Designing a nanobody against MxaK

The target is the MxaK protein of Methylomagnum ishizawai, possibly a single domain of it. The site is a largely helical surface that mixes nonpolar and charged side chains, bordered by loops. The binder is a 120-residue nanobody.

Target sequence: MSCALKQRLLLGLALLTLAGAAWELGRWRAARDIAAALAEFAAGRDIGPERRFDAALPVRLAYALYLGRQDRHADAQAELAELAGEGDASFRTRALYDLGNVYLRQALATVERGEPGRAAPLAELAKDAYRRALRIDPGFRDAKYNLETASRLLPDFDPVDNGSEIPDEEAARKLWTRVPGFPRGLP

Starting nanobody: EVQLVESGGGLVQAGGSLRLSCAASGFTFSNSFGTWYRQAPGKEREWVAAITRGGRTYYADSVKGRFTISRDNSKNTVYLQMNSLKPEDTAVYYCNVDEFEGLVPLGEYWGQGTQVTVSS

Backbone model:
Amino acid sequence: MSCALKQRLLLGLALLTLAGAAWELGRWRAARDIAAALAEFAAGRDIGPERRFDAALPVRLAYALYLGRQDRHADAQAELAELAGEGDASFRTRALYDLGNVYLRQALATVERGEPGRAAPLAELAKDAYRRALRIDPGFRDAKYNLETASRLLPDFDPVDNGSEIPDEEAARKLWTRVPGFPRGLP
Amino acid sequence: EVQLVESGGGLVQAGGSLRLSCAASGFTFSNSFGTWYRQAPGKEREWVAAITRGGRTYYADSVKGRFTISRDNSKNTVYLQMNSLKPEDTAVYYCNVDEFEGLVPLGEYWGQGTQVTVSS
């Protein structure tokens, strides 16, 4: 009786140990696959649609940022906006911050192309994304900094304001170059 | 599907007024940004005015104080009221609308253009 009980307890411990090892191996392989995908994006290469299908959230985020580096701004925006509704609070905050950065970078590029009238809507979208990130994590310093920078480009006005002036190319360039460390966290 | 139709252009004497309309169909306009551009012959396209989803308005220096952009979401229409017109305002005026759903870009649309000619 005592011997059979000892064998059952040892077998039970062995199965728990094996289950734990298998679970840890699975986690390790998932992390390795994520790191490999991130390395491909860092090298400027896409991992292809098959590997992106059902990809882990960190891989999808890296893909969105890769799209931004490839000047595929609309695709990056769409991907990041989708990601902003997924995952835990920390991930959603990061996705919203990165979405704000894409819009703000596009606003800057629009001013540099001599189309300052289109920069205002893009800056408004950037500010909205940063504010949403700050509602989740009020201590997010980079989002605060970039929100303040975007607000200097497009100040908040009451809806009744009329004739607000959008900075011309020269004025917008001067405004942004005076802000230390701007833009933060942009690729 | 989605269409933008400009109207209201024409020939007018210097100092006169015109009201351009840009009617949108095929989407909900209230979450969209409206913009007017113009292009004179042999010149680059020039931004004129913009109106945000919240109704904030922005103007190029060359038209500030003379032009007023507005929107009517119930009619899916963006307007450009042009007063005190000058011969240098002569151009084809284009409506541009950026459609969004929240922060998600859905598309960018252009009208066909409407000619505005200001005689001296």

Numbering runs sequentially along each chain and follows no antibody scheme. Every structure and binding outcome here is computed, and none has been checked by experiment. Each candidate carries one or two swaps in the binder and is compared with the reference, the best design so far.

Q: What is the predicted binding consequence of Y59N?

A: Binding is essentially unaltered in the prediction. In CDR2, Y59 rests against target G163, while the smaller asparagine only grazes G163 and I166. Binder R56 trades its salt bridge with target E124 for a hydrogen bond to the backbone of target P155. The ring seems to add little, and the starting design remains the reference.

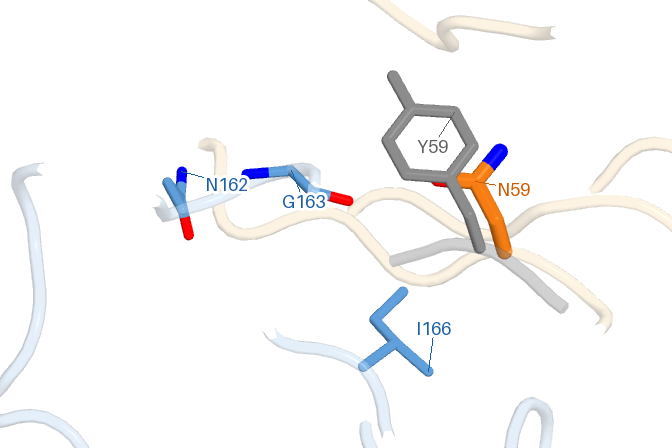
Y59N beside target N162, G163 and I166, with the old side chain gray, the new one orange and target residues blue. The close-ups each come from a single predicted structure, whose polar contacts are dashed; the description keeps to bonds found in a majority of the models.

Q: Does D98R sacrifice predicted binding strength?

A: Yes, predicted strength drops. D98, in CDR3, forms a salt bridge with target R118, and the candidate cannot be placed reliably on the target. Setting one positive charge against another is a likely cause. The swap is dropped.

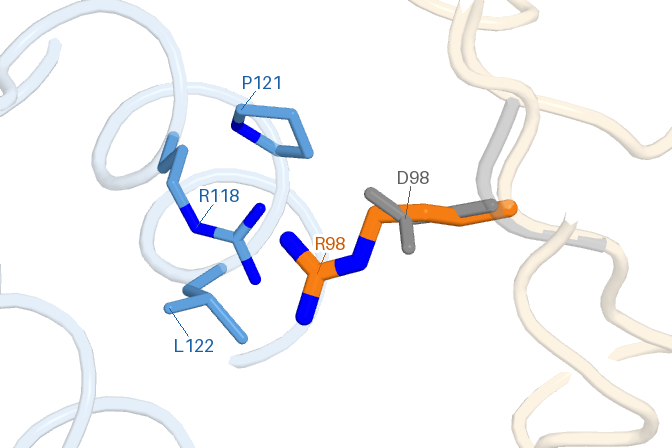
D98R with target R118, P121 and L122.

Q: Do Y58D and G102A together make the modelled association less stable?

A: Yes, the modelled association becomes less stable. Y58 in CDR2 lies against target A120, L154, S164 and I166, while G102 in CDR3 just brushes target L125. The candidate's position is uncertain. Aspartate may suit the tyrosine's partly nonpolar surroundings poorly, or alanine may restrict the loop, but the two effects cannot be separated. Neither swap is kept.

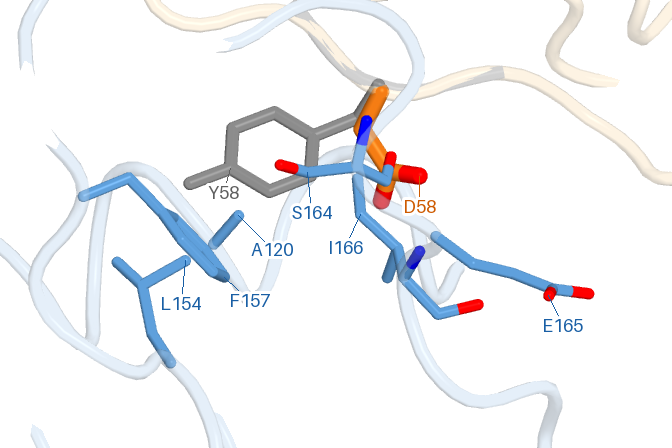
Y58D, with the candidate laid onto the earlier design's pose, among target A120, L154, F157, S164, E165 and I166.

Q: Which direction does the predicted affinity move with E108M?

A: Downward, by prediction. E108 in CDR3 also pairs with target R118. Neutral methionine cannot form that salt bridge, which may be why no dependable binding arrangement emerges. The glutamate stays.

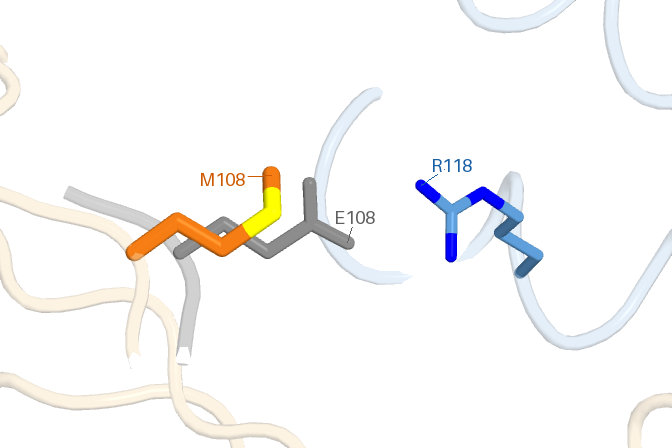
E108M next to target R118.

Q: How would you summarise the computed effect of V104R?

A: Binding is predicted to be enhanced. This CDR3 position leans on target A81 both as valine and as arginine, so the contacts do not explain the gain. Arginine's long hydrocarbon stem can pack while its charged tip reaches water, but that is only a possible reason. V104R is carried forward in the new reference.

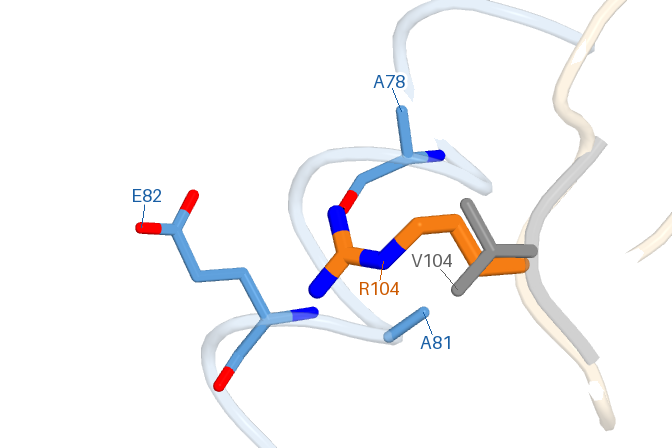
V104R near target A78, A81 and E82.

Q: Does F33W cost any predicted binding strength?

A: Yes, predicted strength is sacrificed. In CDR1, phenylalanine and tryptophan both press against target P121 and L125, so the larger ring finds no new partner. Meanwhile, the binder's framework residue Y37 loses a hydrogen bond to target E115, perhaps because the added bulk disturbs the fit nearby. F33 is retained.

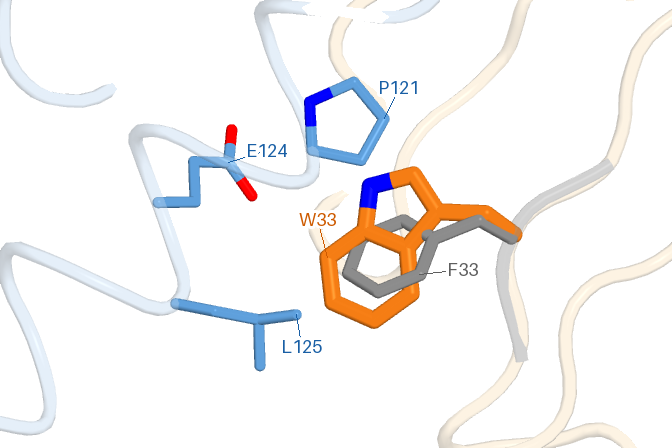
F33W with target P121, E124 and L125.

Q: Is the modelled association less stable with T35W and Y58L?

A: Yes, it is far less stable in the model. T35 in CDR1 touches target R118, and Y58 sits against target A120, L154, S164 and I166. No trustworthy placement is found for the candidate. Tryptophan may crowd the space a small threonine occupies, and leucine lacks tyrosine's flat ring and hydroxyl, so either could be responsible. Both swaps are discarded.

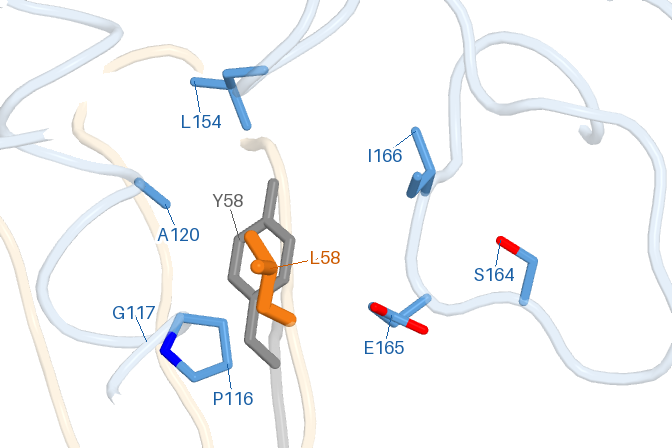
Y58L among target P116, G117, A120, L154, S164, E165 and I166.

Q: Which way does the expected affinity go with F33W and D98W?

A: Expected affinity goes down. W33 contacts target P121 and E124, where F33 contacts P121 and L125. W98 gives up the salt bridge to target R118 and instead lies across R118, P121 and L122. Binder Y37 again loses its hydrogen bond to target E115. Since F33W is unfavorable by itself, this result says little about D98W. The reference is unchanged.

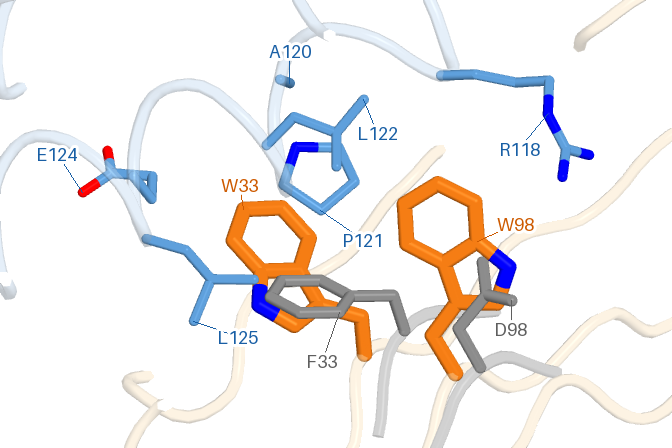
F33W and D98W with target R118, A120, P121, L122, E124 and L125.

Q: What does P105L do to predicted binding?

A: Predicted binding is greatly reduced. P105 in CDR3 nestles against target Q77 and A78, and the leucine candidate has no well-defined position on the target. Proline restricts the backbone, so replacing it may alter the loop in a way that the rest of this particular design cannot accommodate. The candidate is set aside.

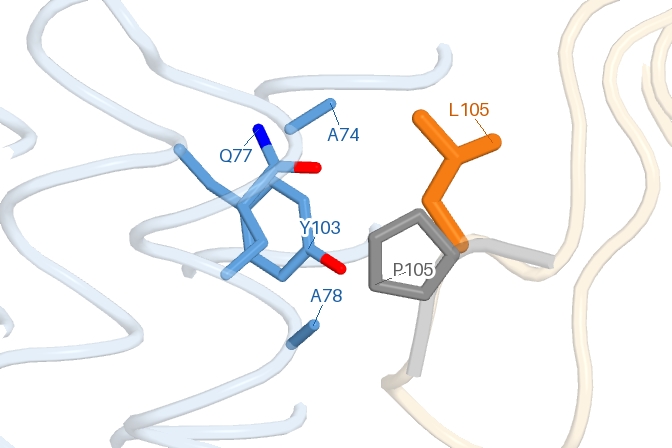
P105L near target A74, Q77, A78 and Y103.

Q: Does D98Y sacrifice binding strength in the model?

A: Yes, modelled strength falls sharply. Tyrosine removes the charge that pairs with target R118, and the model cannot settle on a bound arrangement. Presumably this ring, in this setting, offers too little in exchange. The reference keeps D98.

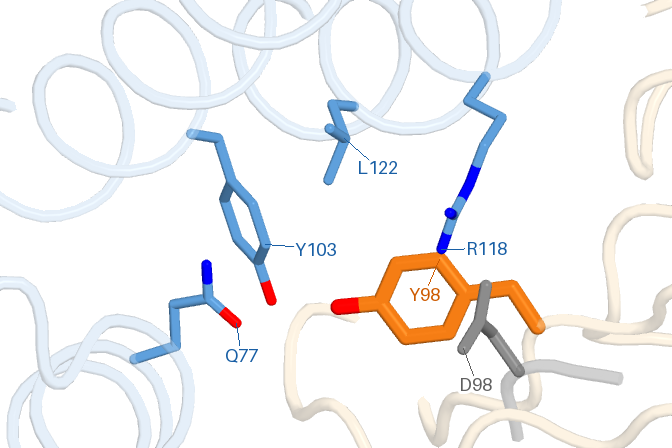
D98Y with target Q77, Y103, R118 and L122.

Q: Does L103N make the computed association less stable?

A: Yes, the computed association becomes much less stable. Binder L103, in CDR3, fits among target L99, L125, D128, A129 and R132, and its backbone hydrogen-bonds to target Y103. With asparagine, the docking becomes unreliable. A polar amide is probably a poor match for a pocket lined by leucines, alanine and the stems of charged residues. The leucine stays.

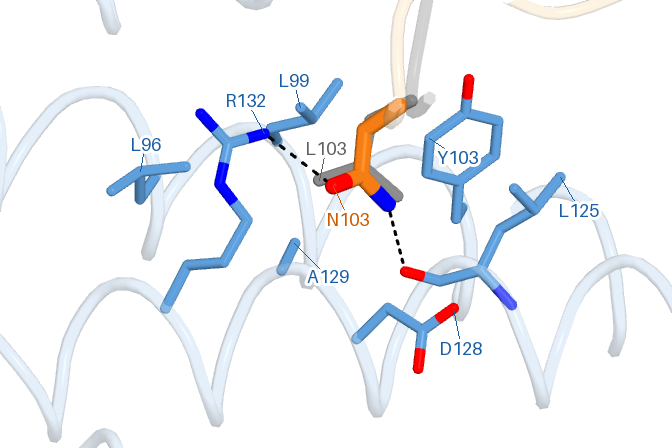
L103N among target L96, L99, Y103, L125, D128, A129 and R132.

Q: Where does the predicted affinity move with L103G?

A: Far downward, in the prediction. Glycine has no side chain to put into that same pocket, and it also loosens the loop. Again no credible placement results. Together with the asparagine candidate, this suggests that the pocket needs nonpolar bulk. The swap is not kept.

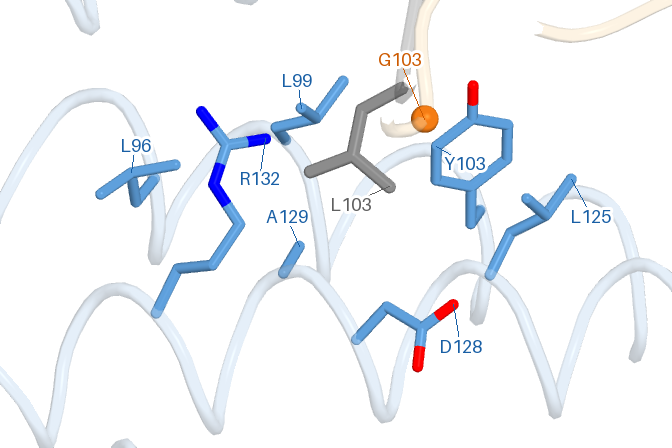
L103G with target L96, L99, Y103, L125, D128, A129 and R132.

Q: What is the modelled binding consequence of E108N?

A: Modelled binding is reduced. The shorter, neutral asparagine hardly reaches target R118, so the salt bridge disappears, and binder Y37 loses its hydrogen bond to target E115. Both a polar and a nonpolar replacement fall short here, which points to the value of the negative charge. E108 remains.

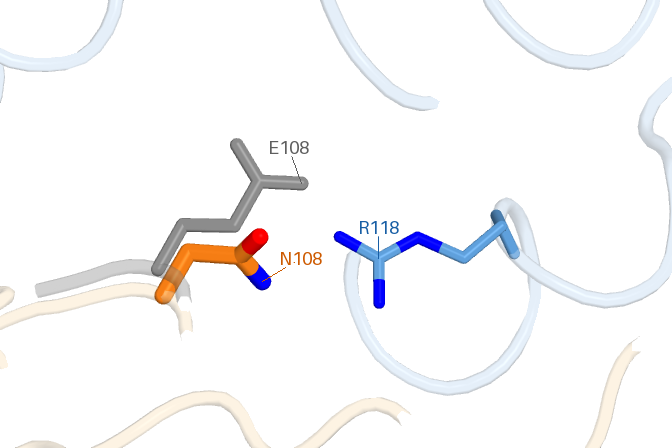
E108N beside target R118.

Q: Do D98W and P105L together sacrifice predicted binding strength?

A: No, predicted strength improves greatly, and the binder shifts on the target. W98 exchanges the salt bridge for packing across target R118, P121 and L122, a surface suited to a broad ring, while binder E108 still pairs with R118. Where P105 touches target Q77 and A78, L105 makes backbone hydrogen bonds to target Q77 and Y103 and rests against Y103. Unlike proline, leucine has a backbone NH available for such bonding.

Elsewhere, binder F33 gains contact with target A120. Binder Y37 leaves target E115 and R118 to lie against G117 and hydrogen-bond to its backbone. P105L alone is strongly unfavorable and D98W is never tried alone, so the gain belongs to the pair, perhaps because together they support the shifted pose. Both join V104R in the new reference.

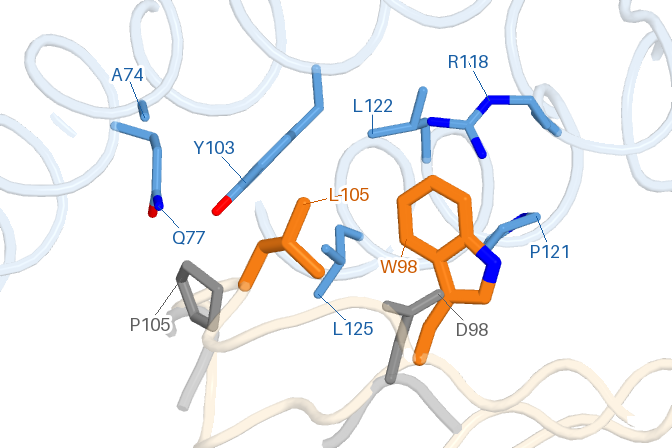
P105L and D98W with target A74, Q77, Y103, R118, P121, L122 and L125.

Q: Does L103M make the modelled association less stable?

A: Yes, modelled stability declines. Methionine keeps leucine's contacts with target L99, D128, A129 and R132, along with the backbone hydrogen bond to target Y103, and also reaches target L96. However, binder L105 no longer packs against target Y103. The longer, more flexible chain may fill the pocket at the expense of its neighbor's fit. The reference keeps its leucine.

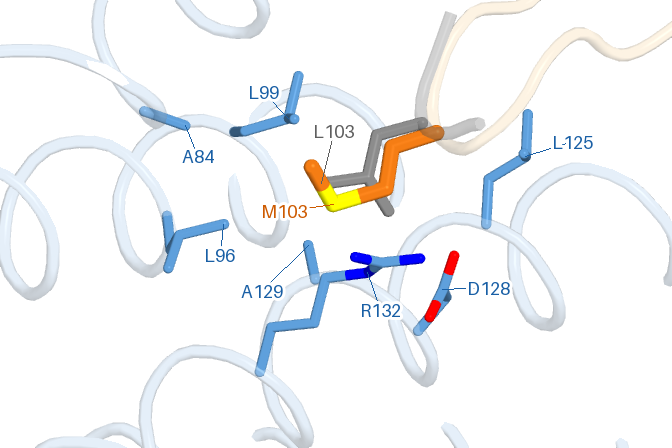
L103M among target A84, L96, L99, L125, D128, A129 and R132.

Q: Which direction does the predicted affinity take with R53Q and L105I?

A: Predicted affinity moves steeply downward. R53 in CDR2 forms salt bridges with target E124 and D128, whereas glutamine holds no lasting contact. I105 touches target Y103 and L125 but lacks L105's backbone hydrogen bonds, possibly because branching close to the backbone reshapes the loop.

The pose shifts as well. Binder Y37 and Y58 lose their hydrogen bonds to the backbones of target G117 and P155, respectively, and binder T52 comes away from target E124. The loss cannot be assigned to either swap, and neither is kept.

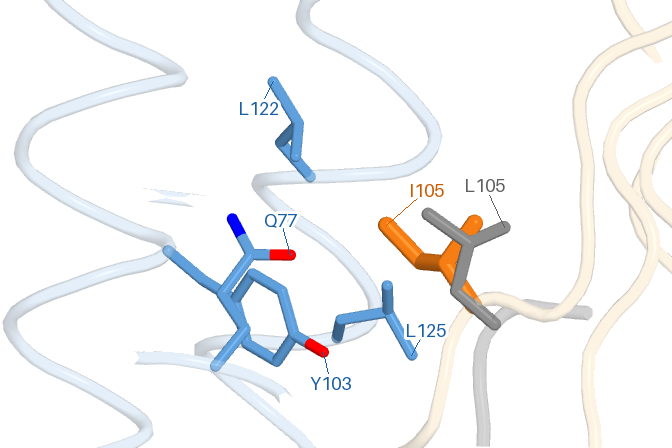
L105I, with the old binder laid onto the new pose, near target Q77, Y103, L122 and L125.

Q: How would you summarise the computed effect of F33L and R56A?

A: Computed binding is greatly reduced. F33 covers target A120, P121 and E124, while R56 in CDR2 lies against target D156 and hydrogen-bonds to its backbone. The candidate cannot be positioned with confidence. Leucine offers less flat surface and alanine cannot make arginine's side-chain hydrogen bond, so either or both may matter. Both swaps are dropped.

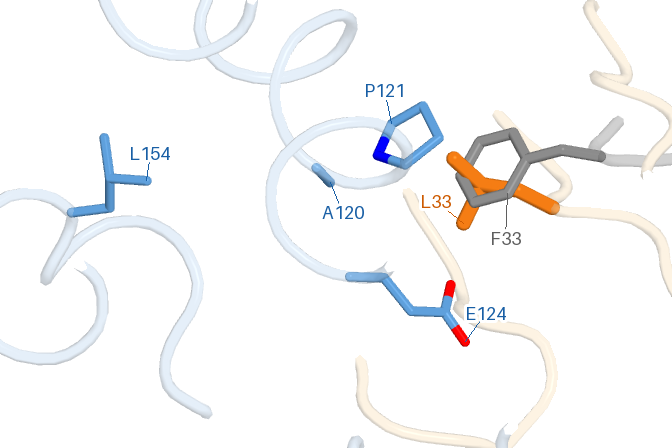
F33L with target A120, P121, E124 and L154.

The best design overall carries D98W, V104R and P105L. It is predicted to bind far better than the starting nanobody, and its interface is modelled with confidence.

Final nanobody: EVQLVESGGGLVQAGGSLRLSCAASGFTFSNSFGTWYRQAPGKEREWVAAITRGGRTYYADSVKGRFTISRDNSKNTVYLQMNSLKPEDTAVYYCNVWEFEGLRLLGEYWGQGTQVTVSS

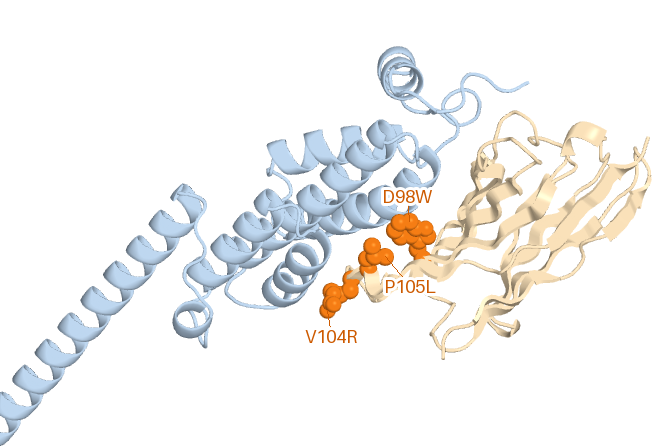
The whole final complex, with the target pale blue, the binder pale orange and the side chains that differ from the start as orange spheres.

What this target wants, as far as the predictions show, is a CDR3 fitted closely to its helices. They favor leucine at binder position 103, in the pocket formed by target L99, D128, A129 and R132. They favor W98 across target R118, P121 and L122 together with L105, whose backbone bonds to target Q77 and Y103. Arginine is preferred to valine at binder position 104, beside target A78 and A81, and E108 supplies a negative charge for target R118.

Around this core, the favored design places binder F33 and F100 on the helix bearing target P121 and E124, and binder Y37 and W47 against target G117. Binder R53 meets the acidic E124 and D128, while binder R56 and Y58 hold the target loop from L154 to D156. Support for these choices is less direct, because R53, R56 and Y58 change only in paired swaps, and Y37, W47 and F100 are never varied.

On the binder, the predictions argue against asparagine, glycine or methionine at 103, a neutral residue at 108, arginine or tyrosine at 98, tryptophan at 33, and L105 without W98. Above all, they favor judging positions 98 and 105 together, since a swap that is unfavorable alone can be part of the most favorable combination.